User: What is the target?

Reply: It is a DUF7344 domain-containing protein from Haloprofundus. The site is mostly helical, mixing hydrophobic side chains with many acidic ones.

User: Here is the target sequence: MTHDDTRTTEAIPPRVQLNGVFVTLASTTRRWLLLDLIERSPREERTVSEELAAVWGVDRGRVQTQLRHVHLPKLVAAGYVQWDETTGEIRRGPALSEVEPVLQLLDDNADSLPGRWP

The starting binder is this nanobody: QVQLAESGGGLVQPGGSLRLSCSASGGNKRFGYWGWYRQAPGKQRELVASIYRVLGGATNYADSVKGRFTISRDNVEKRVYLEMNNLKPEDTAVYYCNARRFSSDYWGQGTQVTVSS

Folding the sequences together gives this model.
């Protein structure tokens, strides 16, 4: 009977996984927000919604709905953002420093990327 | 490596105007932040004005310069300006350009602005 040379007995701790990083970065909105939070934190949700709406020429309420129901939950779950839903405060999360090198690598090579960056 | 260079300083009478410019050479110039700082003799360096890359280029100003100074940058993020109007003797200082990109922080050598009658 084989055994377990499988030391697999040692539990592998959770860590940031590259696939998860790319899934998170697969949204222009999330890339913009993460770049913004690297430079200035905290941010206020309504102000962010107004600024994004102005950049894209769309309704602020629609942007805020997408932030609250799609983008911020994904960023919070990944640990990149801390979000106080009551006050609307958005801060860097404990894992943002782990994704920052990937953002920097992409930003350093923006001219080589397909399409526009971010 | 990135190097920053300020220009546009000089001697001007009270009420006058100057336009400072800061340019970057070398390296990656996709800065997320530009700032103008100043230091008068015997005082600590203080922020005068700043501008960010993201979301329309949000700006901040020291209270002492609001309404008189305007920071701006060109669209390709290679240069930043400080338009200084209605200058006062209290604005006399060495003005420094600062740019930041992620964890990197760059400073110019400074340009003297002197406001005296």

How do they meet?

Reply: With each chain numbered sequentially, the binder's CDR2 lies against target W32, D36, E39 and R40. CDR3 packs around target L35, I38 and L103, while arginines from all three CDRs pair with target D107. These structures and all the effects on binding, however plausible, are predictions rather than measurements.

User: Binder L55 in CDR2 touches target W32, D36, E51 and L52. What does L55→F do?

Reply: It is predicted to be beneficial and enters the working design. Phenylalanine keeps those contacts and reaches target V48, probably filling the patch better. Binder S103 also gains hydrogen bonds to target E100.

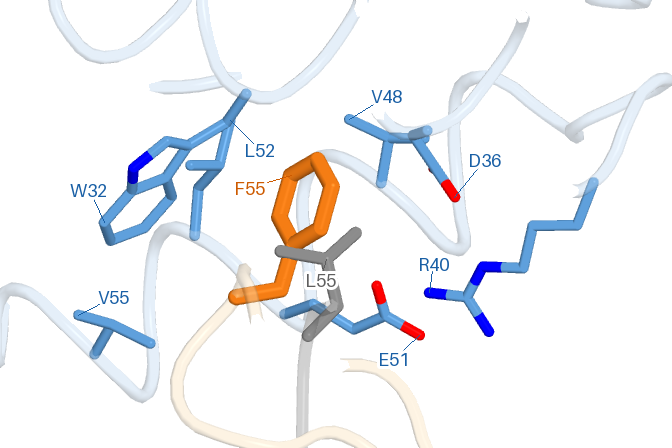
L55→F, with the old side chain gray, the new one orange, and target residues including W32, V48 and L52 blue. In every panel, a dashed line is a polar contact in that particular model; some don't hold up in repeat predictions, and the text doesn't count them.

User: Binder R101 in CDR3 forms salt bridges with target D107 and D108. What about R101→Y?

Reply: The predicted effect is negative. Tyrosine hydrogen-bonds to both aspartates and touches target Q104, but this apparently cannot replace the positive charge.

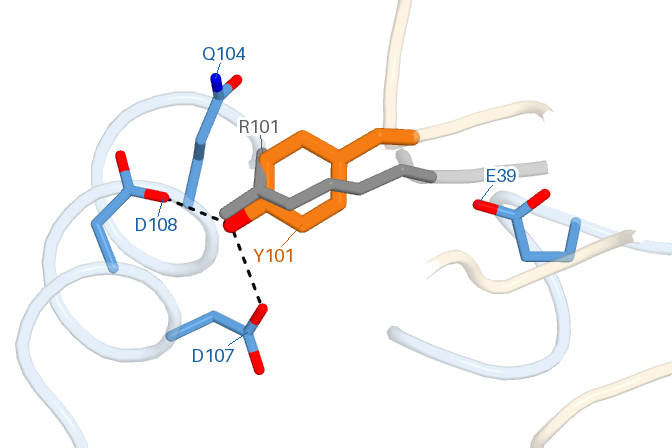
R101→Y beside target Q104, D107 and D108.

User: Binder V54 touches target W32, as does F55. How does V54→I + F55→L fare?

Reply: The modelled interface deteriorates. Isoleucine adds target D36, but leucine loses V48, and a hydrogen bond to target E100 disappears. Undoing the first round may explain the decline.

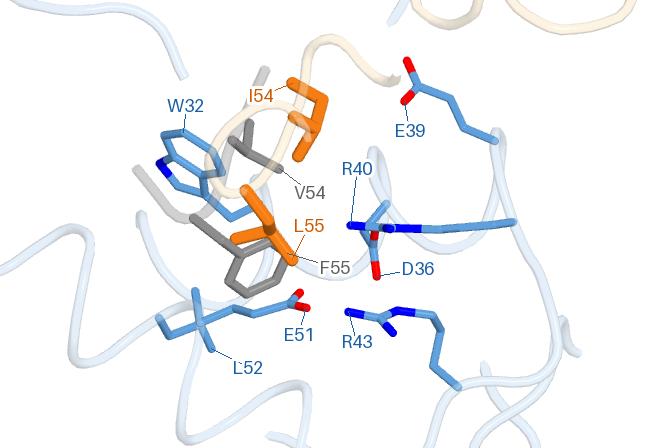
V54→I + F55→L near target W32, D36 and L52.

User: Binder Y52 rests on target E39 and R40, and F102 sits among target L35, I38 and L103. And Y52→N + F102→T?

Reply: The pair is predicted to be strongly deleterious. No reliable binding arrangement emerges, and losing either aromatic ring could be responsible.

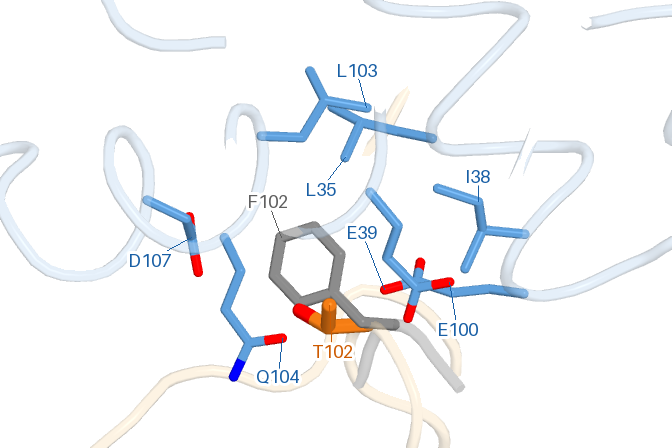
F102→T overlaid on the earlier pose, near target L35, I38 and L103.

User: What about A58→I + R101→K, where the binder's alanine touches target E51 and its arginine bridges target D107 and D108?

Reply: The predicted effect is strongly negative, and the binder cannot be placed with confidence. Isoleucine may crowd CDR2, or lysine may fail to span both aspartates.

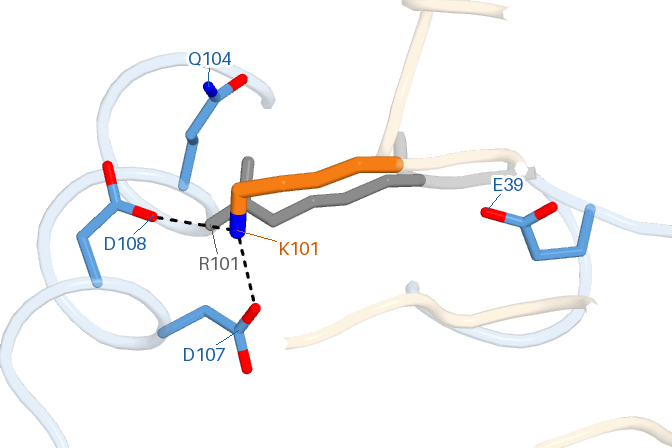
R101→K beside target D107 and D108.

User: Binder F102 also contacts target E100, Q104 and D107. What happens with F102→G alone?

Reply: The modelled interface deteriorates sharply, leaving no dependable pose. This single substitution suggests that the ring anchors CDR3, though glycine may also loosen the loop.

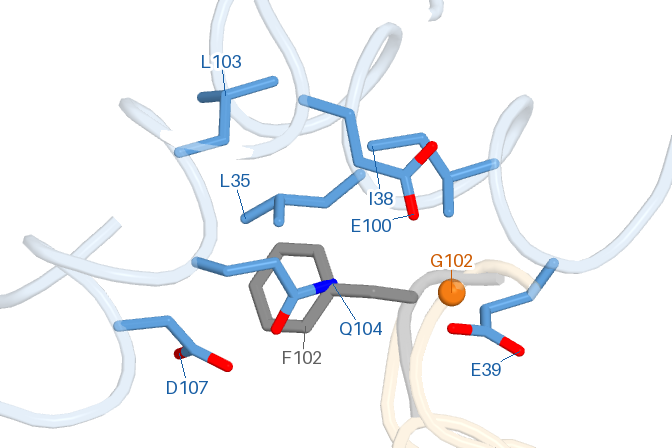
F102→G among target L35, I38 and L103.

User: Binder R100 hydrogen-bonds to the backbone of target E39, next to the salt-bridging R101. What of R100→K + R101→N?

Reply: This is predicted to be strongly deleterious. Lysine finds no lasting partner, asparagine only hydrogen-bonds to target D107, and CDR3 loses its contacts with target E100. The missing salt bridges probably contribute.

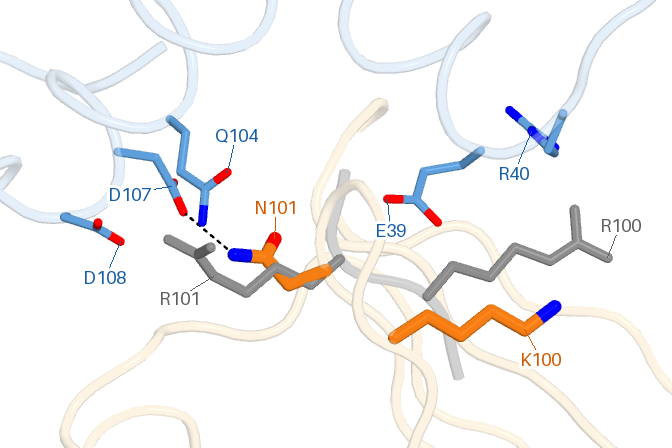
R100→K + R101→N near target E39, D107 and D108.

User: How about F55→Y + F102→P, changing the binder rings that lie against target W32 and L35, respectively?

Reply: A large negative effect is predicted, with no trustworthy pose. Losing F102 could suffice, as the glycine round suggests, so tyrosine cannot be judged separately.

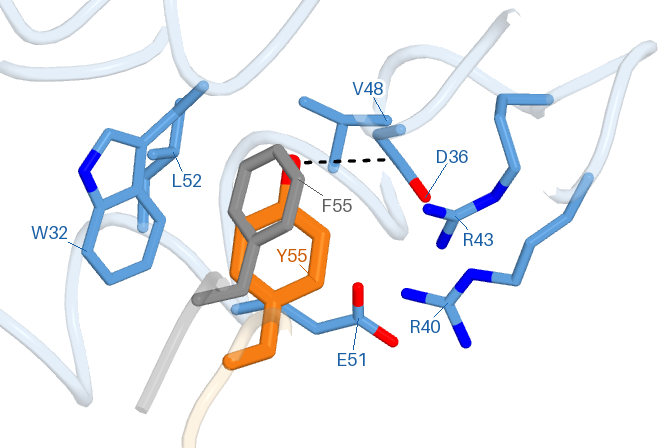
F55→Y beside target W32, V48 and L52.

User: Binder F55 covers the patch around target W32, and S103 hydrogen-bonds to target E100. What does F55→R + S103→G do?

Reply: The modelled interface deteriorates severely, and the binder's placement becomes uncertain. A charge may suit that partly hydrophobic patch poorly, while glycine removes the serine hydroxyl.

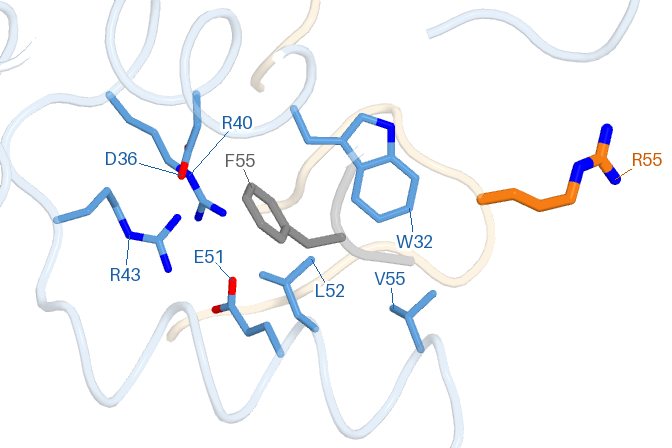
F55→R overlaid on the earlier pose, near target W32, D36 and L52.

User: Binder G32 in CDR1 only grazes target E39. And G32→L?

Reply: It is predicted to be neutral and is not kept. Leucine packs against target E39 and binder R100 gains a salt bridge there, but binder S103 loses its bonds to target E100. These changes may cancel.

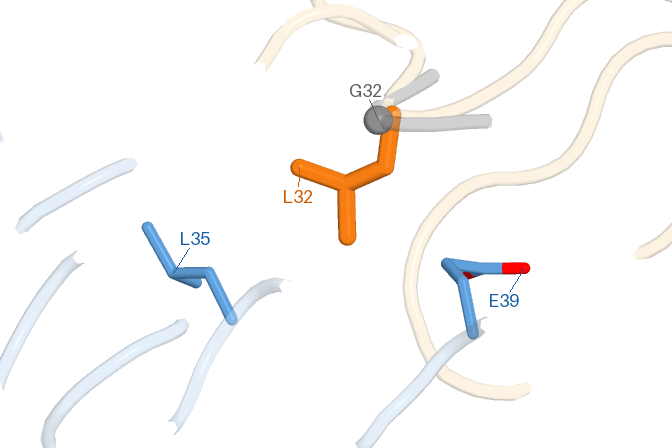
G32→L beside target L35 and E39.

User: Binder R30 in CDR1 makes a salt bridge with target D107 and hydrogen-bonds to its backbone. What about R30→N?

Reply: The predicted effect is neutral, so the working design still carries only L55→F. Asparagine scarcely reaches D107, suggesting that this arginine's contacts are dispensable.

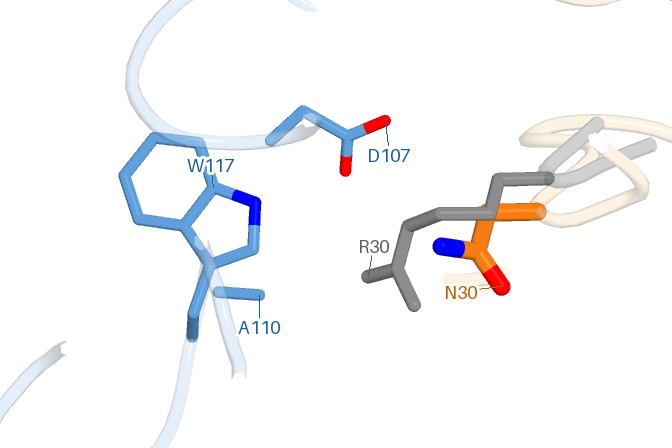
R30→N near target D107, A110 and W117.

User: Binder Y33 in CDR1 brushes target E39, while Y52 in CDR2 leans on target E39 and R40. How does Y33→R + Y52→H fare?

Reply: The modelled interface improves, and both substitutions join the working design. Histidine packs against and hydrogen-bonds to target R40, and binder R53 gains a salt bridge with target E39. The new arginine makes little contact, so histidine seems the likelier contributor, though this round cannot separate them.

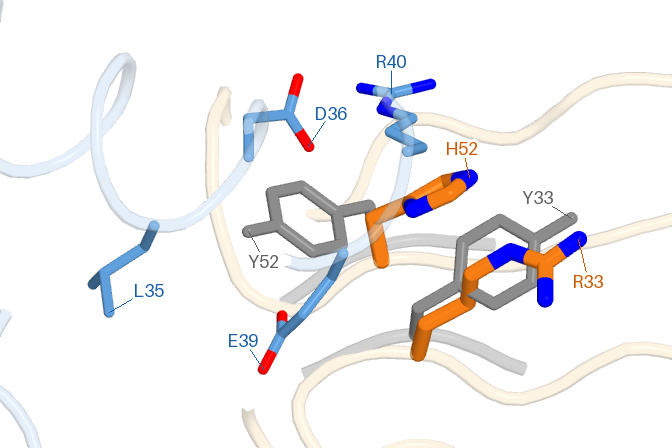
Y33→R + Y52→H near target D36, E39 and R40.

User: Binder R33 skims target E39 and R40, and S50 in CDR2 has no consistent partner. What does R33→Y + S50→D do?

Reply: The predicted effect is strongly positive, making this the working design. Aspartate forms a salt bridge with target R40, and the restored tyrosine lies against E39 and R40. Binder H52 and V54 gain contacts, while N28 and R30 lose polar bonds. Pairing with R40 plausibly seats CDR2 better.

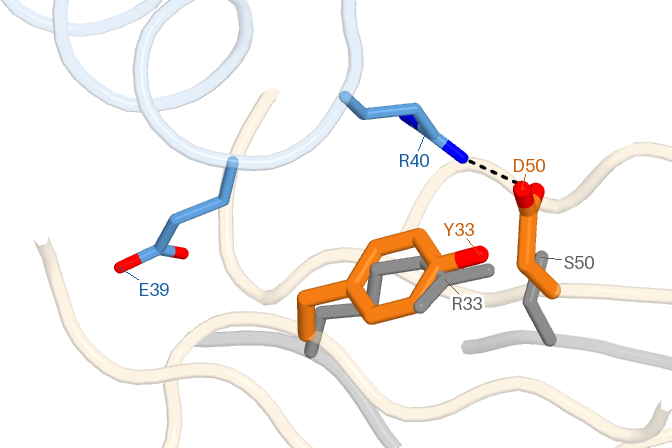
R33→Y + S50→D beside target E39 and R40.

User: Binder H52 now touches target L35, D36 and R40, hydrogen-bonding to E39 and the L35 backbone. What about H52→Y?

Reply: The reversal is predicted to be strongly deleterious. Tyrosine engages only target R40, and binder Y33 and V54 lose packing. The smaller histidine apparently fits and bonds where tyrosine cannot.

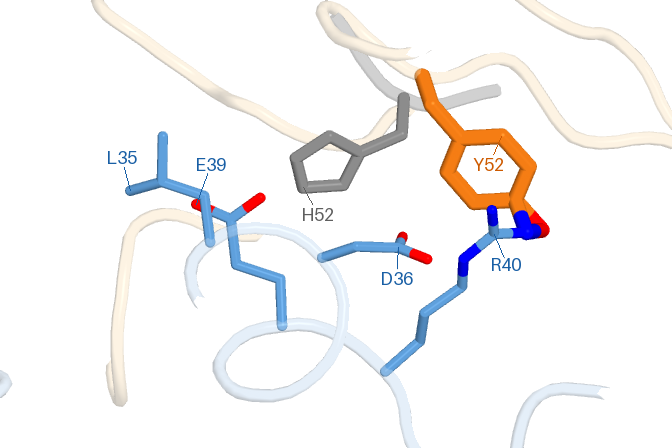
H52→Y near target L35, D36, E39 and R40.

User: And D50→Q, at the binder's salt bridge with target R40?

Reply: The modelled interface deteriorates. Glutamine hardly meets R40, and binder A58 loses its backbone hydrogen bond there. Although binder N28 and R30 regain their bonds, the charge pair seems to matter more.

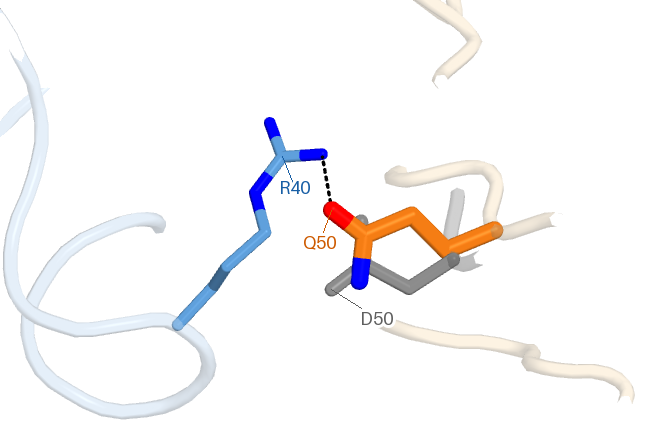
D50→Q beside target R40.

User: Binder H52 sits against target L35, D36 and R40, and F55 spans the patch from target W32 to L52. What of H52→E + F55→M?

Reply: The predicted effect is strongly negative. Glutamate pairs with target R40 but lies near the acidic D36 and E51, while methionine retains only target W32. Repulsion and lost packing may both contribute.

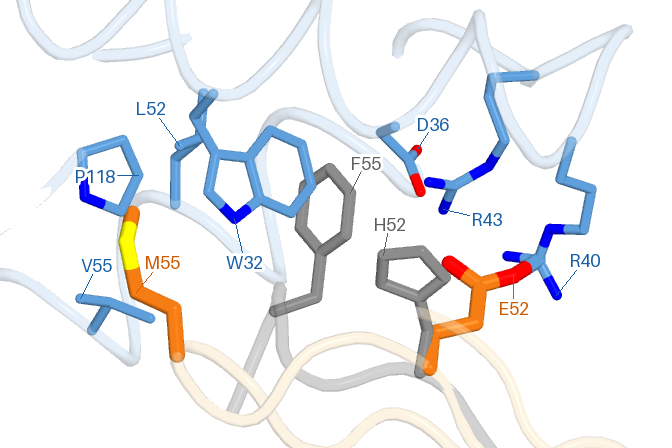
H52→E + F55→M near target W32, D36 and R40, with the old binder overlaid on the new pose.

User: Binder D50 pairs with target R40, and G56 lightly touches target W32 and V55. How about D50→L + G56→A?

Reply: Together they are predicted to be strongly deleterious. Neither new residue holds a steady contact, and binder H52 loses target D36 and E39. The lost salt bridge probably matters, though alanine may also distort the loop.

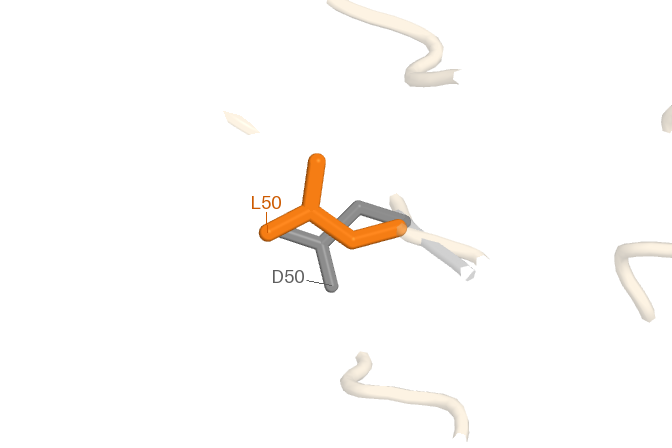
D50→L, with the old binder overlaid on the new pose and no target residue close enough to draw.

User: Binder F55 contacts target W32, L33, D36, V48, E51 and L52. What does F55→L do alone?

Reply: Its predicted effect is negative. Leucine loses target L33, V48 and E51, although binder R30 regains target D107. The broader ring probably covers this surface better.

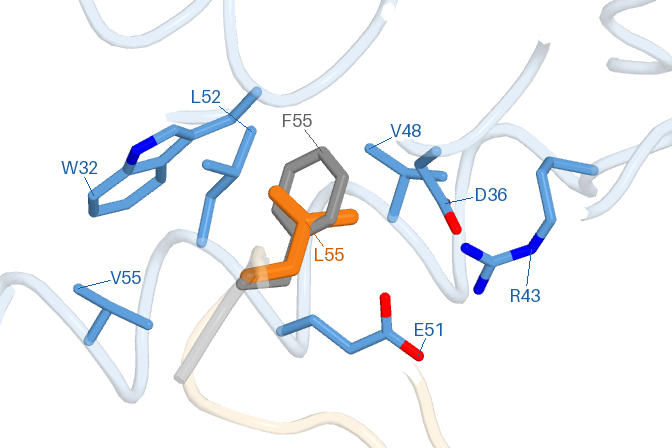
F55→L near target W32, V48, E51 and L52.

User: Which design is best overall?

Reply: The working design with S50→D + Y52→H + L55→F. Its interface is confidently modelled, and the predicted improvement over the start is large.

Its sequence is: QVQLAESGGGLVQPGGSLRLSCSASGGNKRFGYWGWYRQAPGKQRELVADIHRVFGGATNYADSVKGRFTISRDNVEKRVYLEMNNLKPEDTAVYYCNARRFSSDYWGQGTQVTVSS

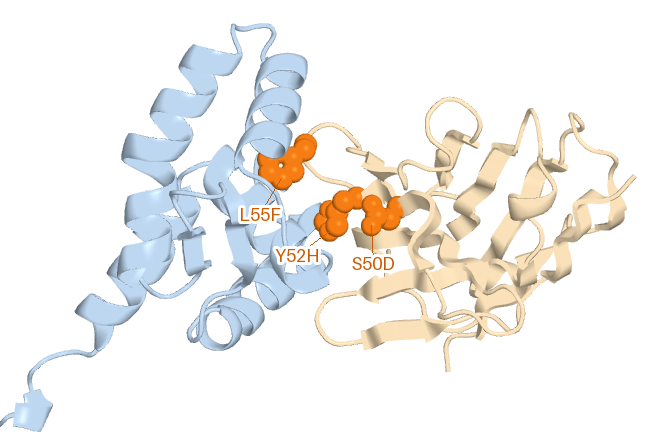
The final complex, with the target pale blue, the binder pale orange, and side chains that differ from the start as orange spheres.

User: What does this target want from a binder?

Reply: In CDR2, the predictions favor an aspartate at 50 facing target R40, a compact, hydrogen-bonding histidine at 52, and a broad hydrophobic ring at 55 against target W32, V48 and L52. In CDR3, they favor arginine at 101 for target D107 and D108, and phenylalanine at 102 among target L35, I38 and L103. Binder Y33, R53, V54, A58, R100 and S103 supply supporting contacts.

They disfavor removing the ring at 102, shrinking 55, putting tyrosine at 52, or neutralizing 50 or 101. An acid at 52 risks repulsion, while the substitutions tried at binder positions 30 and 32 make little predicted difference.